User: Which surface of NADPH-dependent 7-cyano-7-deazaguanine reductase does this 63-residue minibinder cover?

Bacterial target: MKEQEFRALGRPMNAPSKELDTFPTPEHVTLVRFTSDELSAFCPVTHQPDFYKLDLEYVPNERCIESKSLKLYLWSFREEQCFGEALASTIAKDIVAAIDPHSVKVTLTQNIRGGLQLTAVAELHRKSA

Starting binder: SWEFRLRIILFEDGELLDDAEVKNMRKYGDYVEYDAFEDDEYDARVRLFYDEEGNLVRKEREN

Co-folded model of the target and the binder:
Amino acid sequence: MKEQEFRALGRPMNAPSKELDTFPTPEHVTLVRFTSDELSAFCPVTHQPDFYKLDLEYVPNERCIESKSLKLYLWSFREEQCFGEALASTIAKDIVAAIDPHSVKVTLTQNIRGGLQLTAVAELHRKSA
Amino acid sequence: SWEFRLRIILFEDGELLDDAEVKNMRKYGDYVEYDAFEDDEYDARVRLFYDEEGNLVRKEREN
């Protein structure tokens, strides 16, 4: 019976969550990149969804982020109101808190509205001791 | 300890409109305000205003 996992009825299956699951960095992995076209959050002004292309890149230290939890984490922003500039910063800081990497770079490119395109780039780098 | 950098890049119709490192970002109802830096030196305070449809409609700079 070792490979059967039962979920309690009513337990969220694939529900959005701010929790980021982690696992030990595999040997010889020096860079992890994740991209998504599905990131969305509400605009604080219009209360309508804004859509982003995400490019997340980090240099792992001891731990990497489990990709399924990352997808659910990104989903969790769909019900929140924030400007894309702040969203890039929030994601970068949450990654740092979860895995304490050597560096992280979050690039959000907002889908074009009214002929303007915004890109926000948030970077966190560990300072040398 | 961590060095944090936030950069805002704006294009208009495929042309670069602004590319700045920013600090002290704050949001208000219909605008975002931040301090723009060039080569680690303060350049200007910038405000980006959005209309009710979420379009960026006005940028203000204050030195």

Expert: It covers a strand edge and the neighbouring loops and helix. The binder's first strand makes backbone hydrogen bonds along the target from G115 to K127, while its W2, F4, L6, I8 and L10 side chains rest on a largely nonpolar surface. Binder K27, V32 and Y50 gather around target F83. All structures and outcomes here are computed, and none is confirmed by experiment.

User: Does N55M make the binder bind the target better?

Expert: No, predicted binding stays about the same. In binder strand 6, asparagine only grazes target R113 and G114. Methionine sits more fully against them without evident benefit, so the starting design stays.

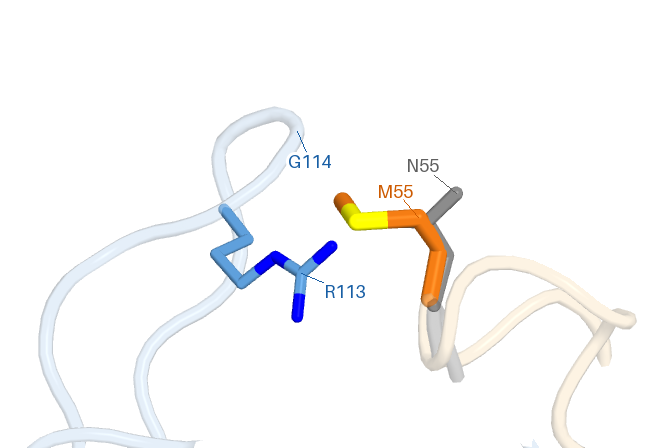
N55M beside target R113 and G114, with the old side chain gray, the new one orange and target residues blue. In every panel, a dashed line is a polar contact in that particular model; the text goes by what most predictions agree on, which may be fewer bonds.

User: Does the S1Q and F4L variant lose affinity?

Expert: No, predicted affinity is preserved. Glutamine keeps the backbone bond to target K127 and adds packing there, while leucine retains target L124 but gives up S89 and A122. The changes may offset each other, and neither is kept.

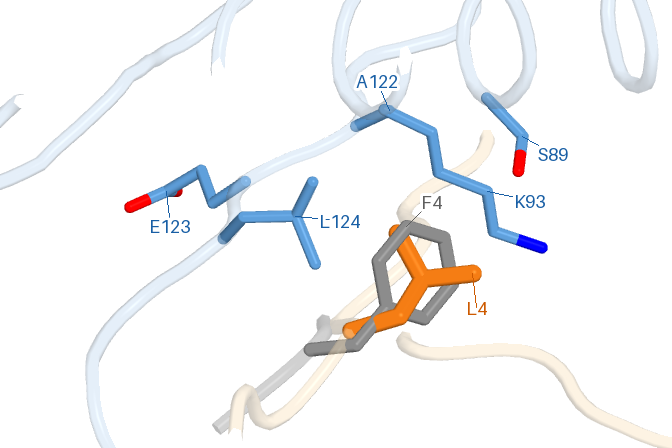
F4L near target S89, A122 and L124.

User: Would W2L, F4R and L10Y compromise the binder's hold?

Expert: Yes, a weaker hold is predicted, so they are dropped. Originally, W2 spreads across target V96, P101 and L124 through R126, and L10 meets target L118. The variant cannot be placed reliably, but shrinking W2 and putting a charge beside target A122 and L124 could both cost nonpolar packing.

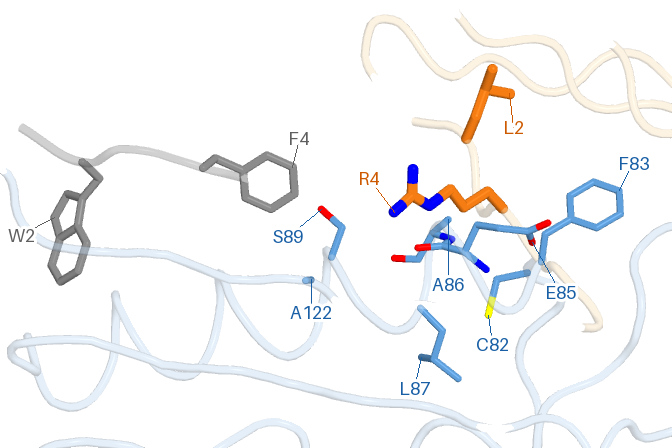
W2L and F4R laid onto the earlier pose, with target E85, S89 and A122.

User: True or false: with E52F and G54A, the binder no longer binds as well as the best design so far.

Expert: True, it is predicted to bind less well, and neither mutation stays. Binder loop residue E52 brushes target T46, and G54 in strand 6 brushes target C43, T46 and R113. The new arrangement is uncertain, though this turn may need glycine's flexibility.

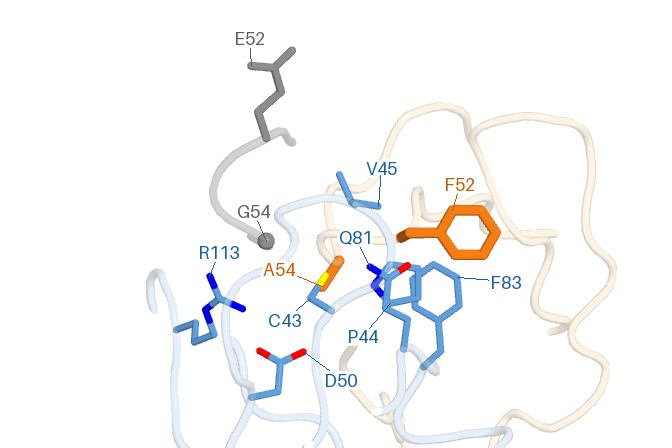
G54A and E52F laid onto the earlier pose, near target C43, V45 and R113.

User: In deciding what to keep, should we expect I8S with G54W to bind worse?

Expert: Yes, predicted binding is worse, so keep neither. Binder I8 lies against target E85, L118 and A120. With no dependable placement for the variant, I can only infer that serine leaves a gap or that tryptophan crowds the turn.

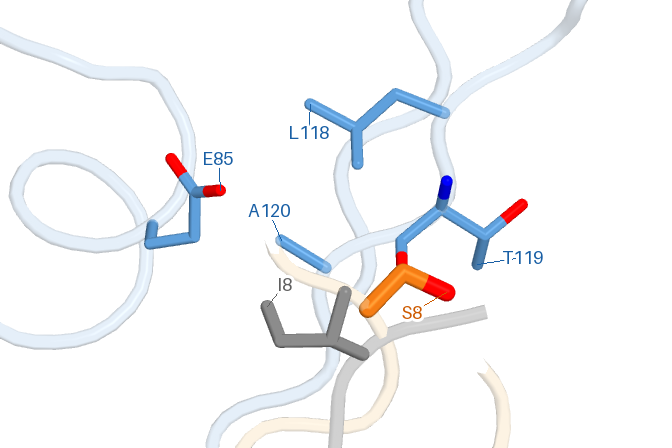
I8S beside target E85, L118 and A120.

User: What would you expect from D51V?

Expert: Expect stronger binding, probably, making this the best design so far. In strand 5, aspartate skims target V45 and T46, and valine skims only T46. Binder Y50 gains contact with target C43, while binder E12 loses target L116. Valine suits strands, so the benefit may be indirect.

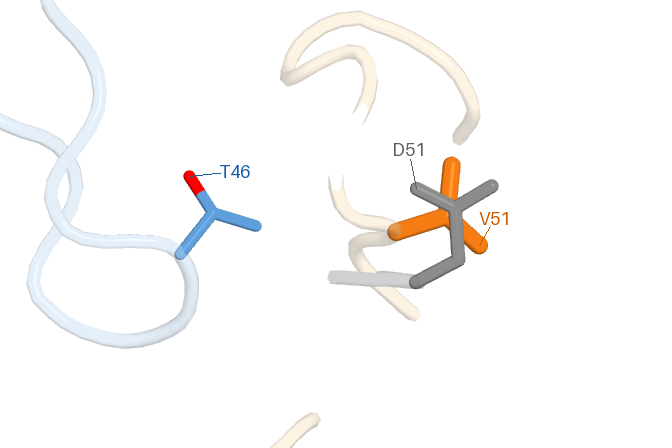
D51V beside target T46.

User: Do R7Y and L56H improve on that design?

Expert: No, predicted binding is far worse, and both are discarded. R7 pairs its backbone with target V121, and L56 in strand 6 lightly touches target L116. The variant has no trustworthy bound position, so contacts cannot explain the size of the loss.

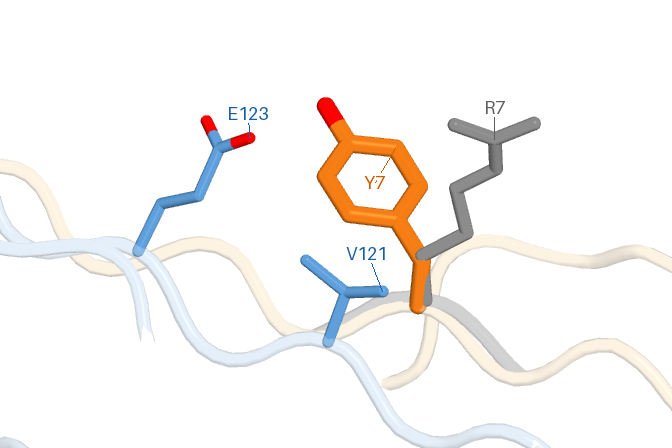
R7Y near target V121 and E123.

User: Does the W2Q and Y50F variant lose affinity?

Expert: Yes, the predicted loss is large, so neither stays. Binder W2 covers the patch around target V96 and L124, while binder Y50 contacts target C43, V45 and F83 and hydrogen-bonds to E85. The new contacts are uncertain, but glutamine lacks the ring and phenylalanine lacks the hydroxyl, and either could matter.

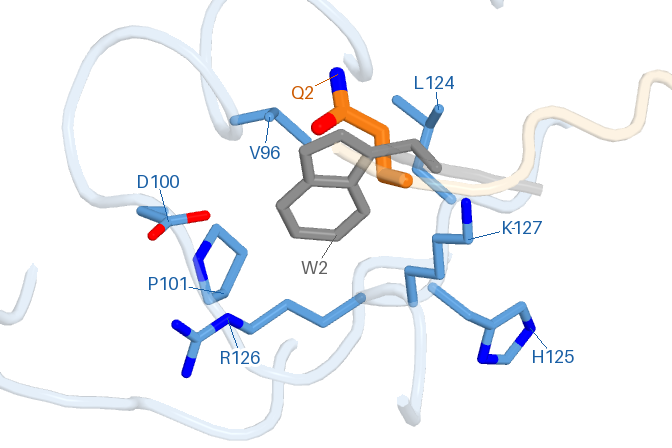
W2Q among target V96, P101, L124 and R126.

User: Would W2Y, A20M and K27I loosen the hold?

Expert: Unlikely; the modelled hold tightens, and all three join D51V. Tyrosine keeps tryptophan's packing except at target H102, and adds hydrogen bonds to target D100 and the P101 backbone. In strand 3, isoleucine replaces lysine against target F83, while position 20 in strand 2 has no lasting target contact either way. Binder I8 and L56 gain packing with target L118 and L116, respectively. The new bonds plausibly help, but this step isolates no mutation.

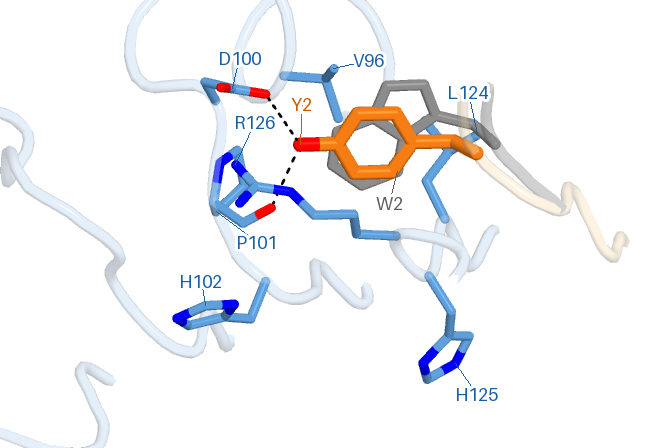
W2Y among target V96, D100, P101 and L124.

User: True or false: E12L with D30F binds less well than the best design so far.

Expert: True, by prediction, and both are left behind. In strand 1, leucine meets target L116 as glutamate does. Phenylalanine in the binder loop makes less contact with target V45 than aspartate, and binder I8 loses target L118. Extra nonpolar bulk apparently fits no better here.

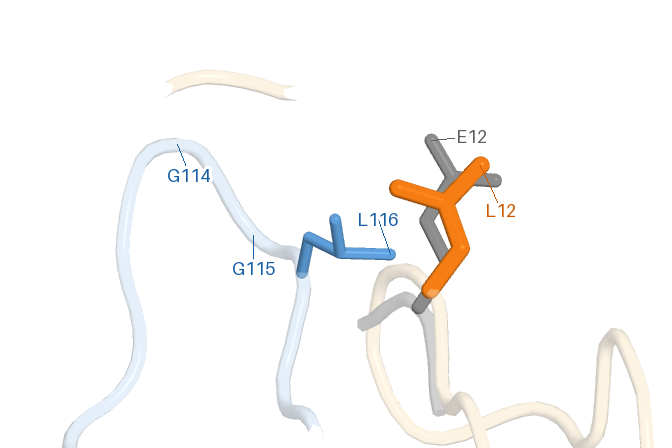
E12L near target G114, G115 and L116.

User: Before choosing whether to keep S1V and L48F, should we expect worse binding?

Expert: Yes, computed binding is worse, so both go. Position 1 keeps its backbone bond to target K127, and position 48 in strand 5 still only grazes target E85. Binder D30 loses target V45, and binder V57 replaces L56 against target L116, which suggests an unhelpful shift of the sheet.

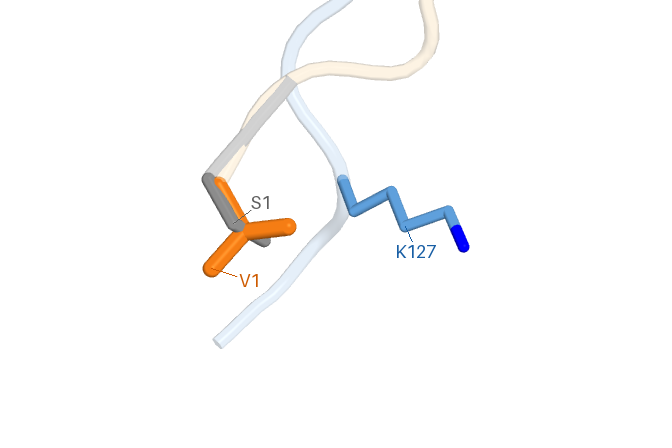
S1V beside target K127.

User: What would you expect with E3R, F4P and I9E?

Expert: Expect much weaker binding, so none carries forward. Arginine keeps the backbone bond to target H125 but loses packing with K127. Proline gives up phenylalanine's snug contacts and merely brushes target E123 and L124. It may also distort the strand. Glutamate preserves isoleucine's contacts with target T119.

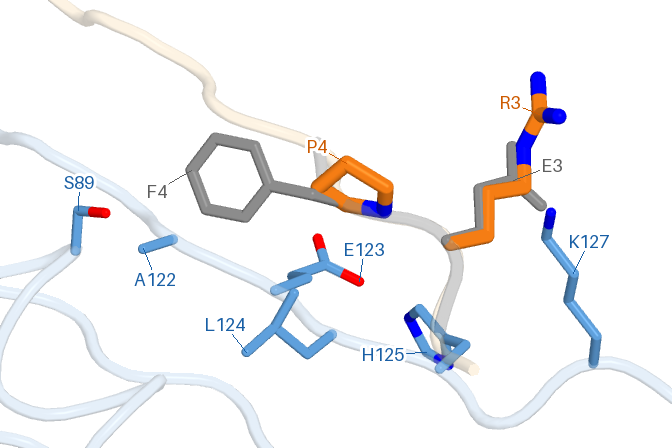
E3R and F4P near target S89, L124, H125 and K127.

User: Do S1D and N55D make it bind better?

Expert: Yes, predicted binding goes up, and both are kept. Binder D1 retains the backbone bond to target K127, and D55 settles against target G114, where asparagine has no lasting contact. Binder V32 gains target E85, and Y50 hydrogen-bonds to target Q110. The acids may complement target K127 and R113, which would fit the lack of gain from uncharged replacements, but their effects are not separated.

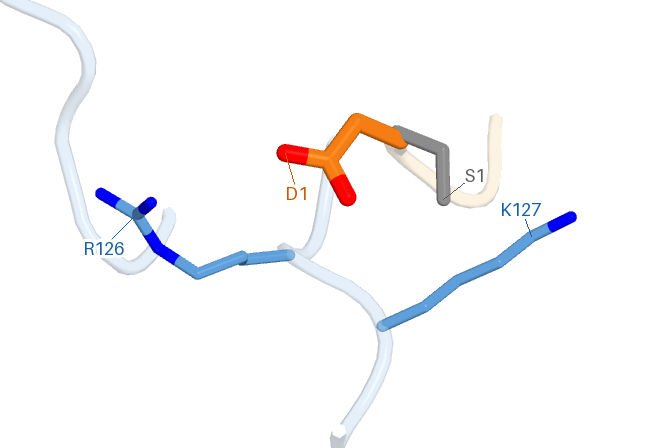
S1D beside target R126 and K127.

User: Does the L6I and L56I variant lose affinity?

Expert: Yes, predicted affinity falls, so the leucines stay. Position 6 trades packing against target A122 for a faint touch on V121. Position 56 keeps target L116 but loses a backbone bond to R113. Binder F4 shifts from target A122 to K93, and the contacts with target Q110 and G114 from the previous step disappear. Branching closer to the backbone may disturb the fit.

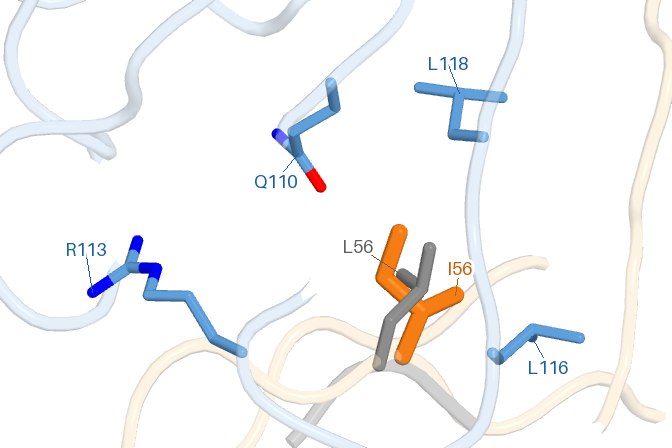
L56I among target Q110, R113, L116 and L118.

User: Would F4T and L56F compromise the hold?

Expert: Yes, that is the prediction, and neither is retained. Threonine only skims target E123 and L124, probably being too small to replace the ring. F56 has no stable target contact, leaving target L116 to binder V57. Binder Y50 and D55 again lose target Q110 and G114.

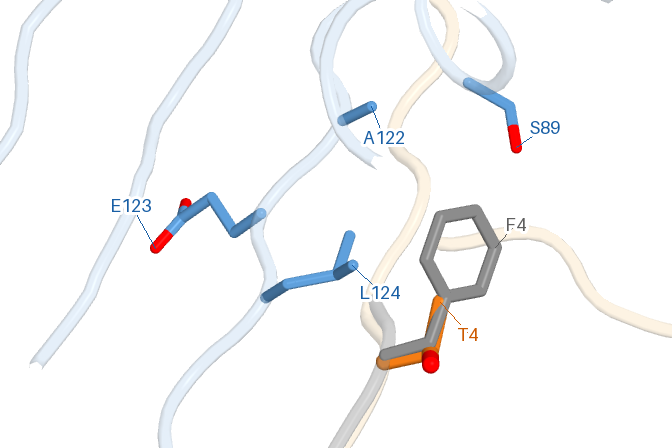
F4T near target S89, A122, E123 and L124.

User: True or false: with F11R and Y31G, binding falls below the best design so far.

Expert: False; predicted binding is far better, and both are kept. Position 11 retains its backbone bond to target Q117, and position 31 in strand 4 still only brushes target F83. Binder L10 takes over target L116 from E12, and binder V32 loses target F83. These modest changes do not explain so large a gain.

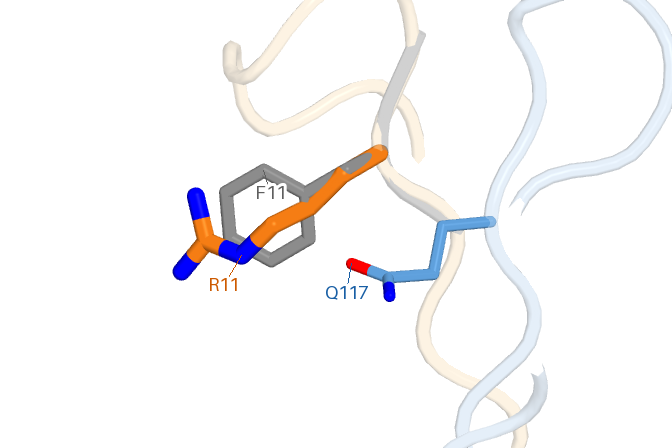
F11R beside target Q117.

User: Which design is best overall?

Expert: The one carrying S1D, W2Y, F11R, A20M, K27I, Y31G, D51V and N55D, which is predicted to bind far better than the start.

Its sequence: DYEFRLRIILREDGELLDDMEVKNMRIYGDGVEYDAFEDDEYDARVRLFYVEEGDLVRKEREN

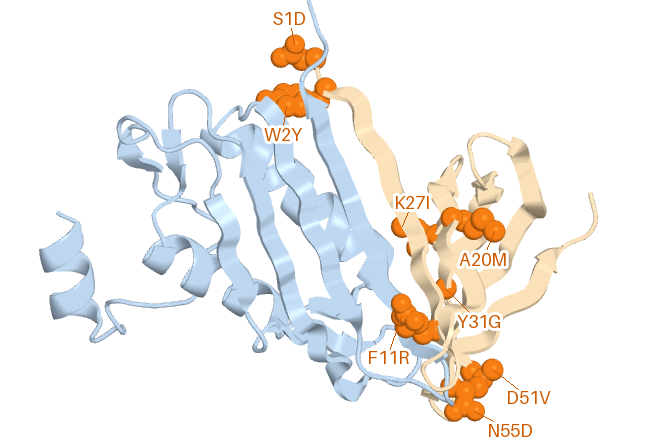
The final complex, with the target pale blue, the binder pale orange and mutated side chains as orange spheres.

User: What does this target want from a binder?

Expert: The predictions favor a strand paired along target G115 to K127, with nonpolar binder F4, L6, I8 and L10 covering the surface from target L124 to L116. Binder position 2 appears to want an aromatic ring, with tyrosine also reaching target D100. At the target loops, they favor binder Y50 by target C43, V45 and F83, and binder L56 against target L116. Valine is favored at binder position 51, while D1, R11, M20, I27, G31 and D55 have support only in combinations.

The predictions disfavor variants that put proline, threonine or arginine at binder position 4, shrink I8, enlarge G54 or replace L56, although each of those changes comes with other mutations that may share the blame.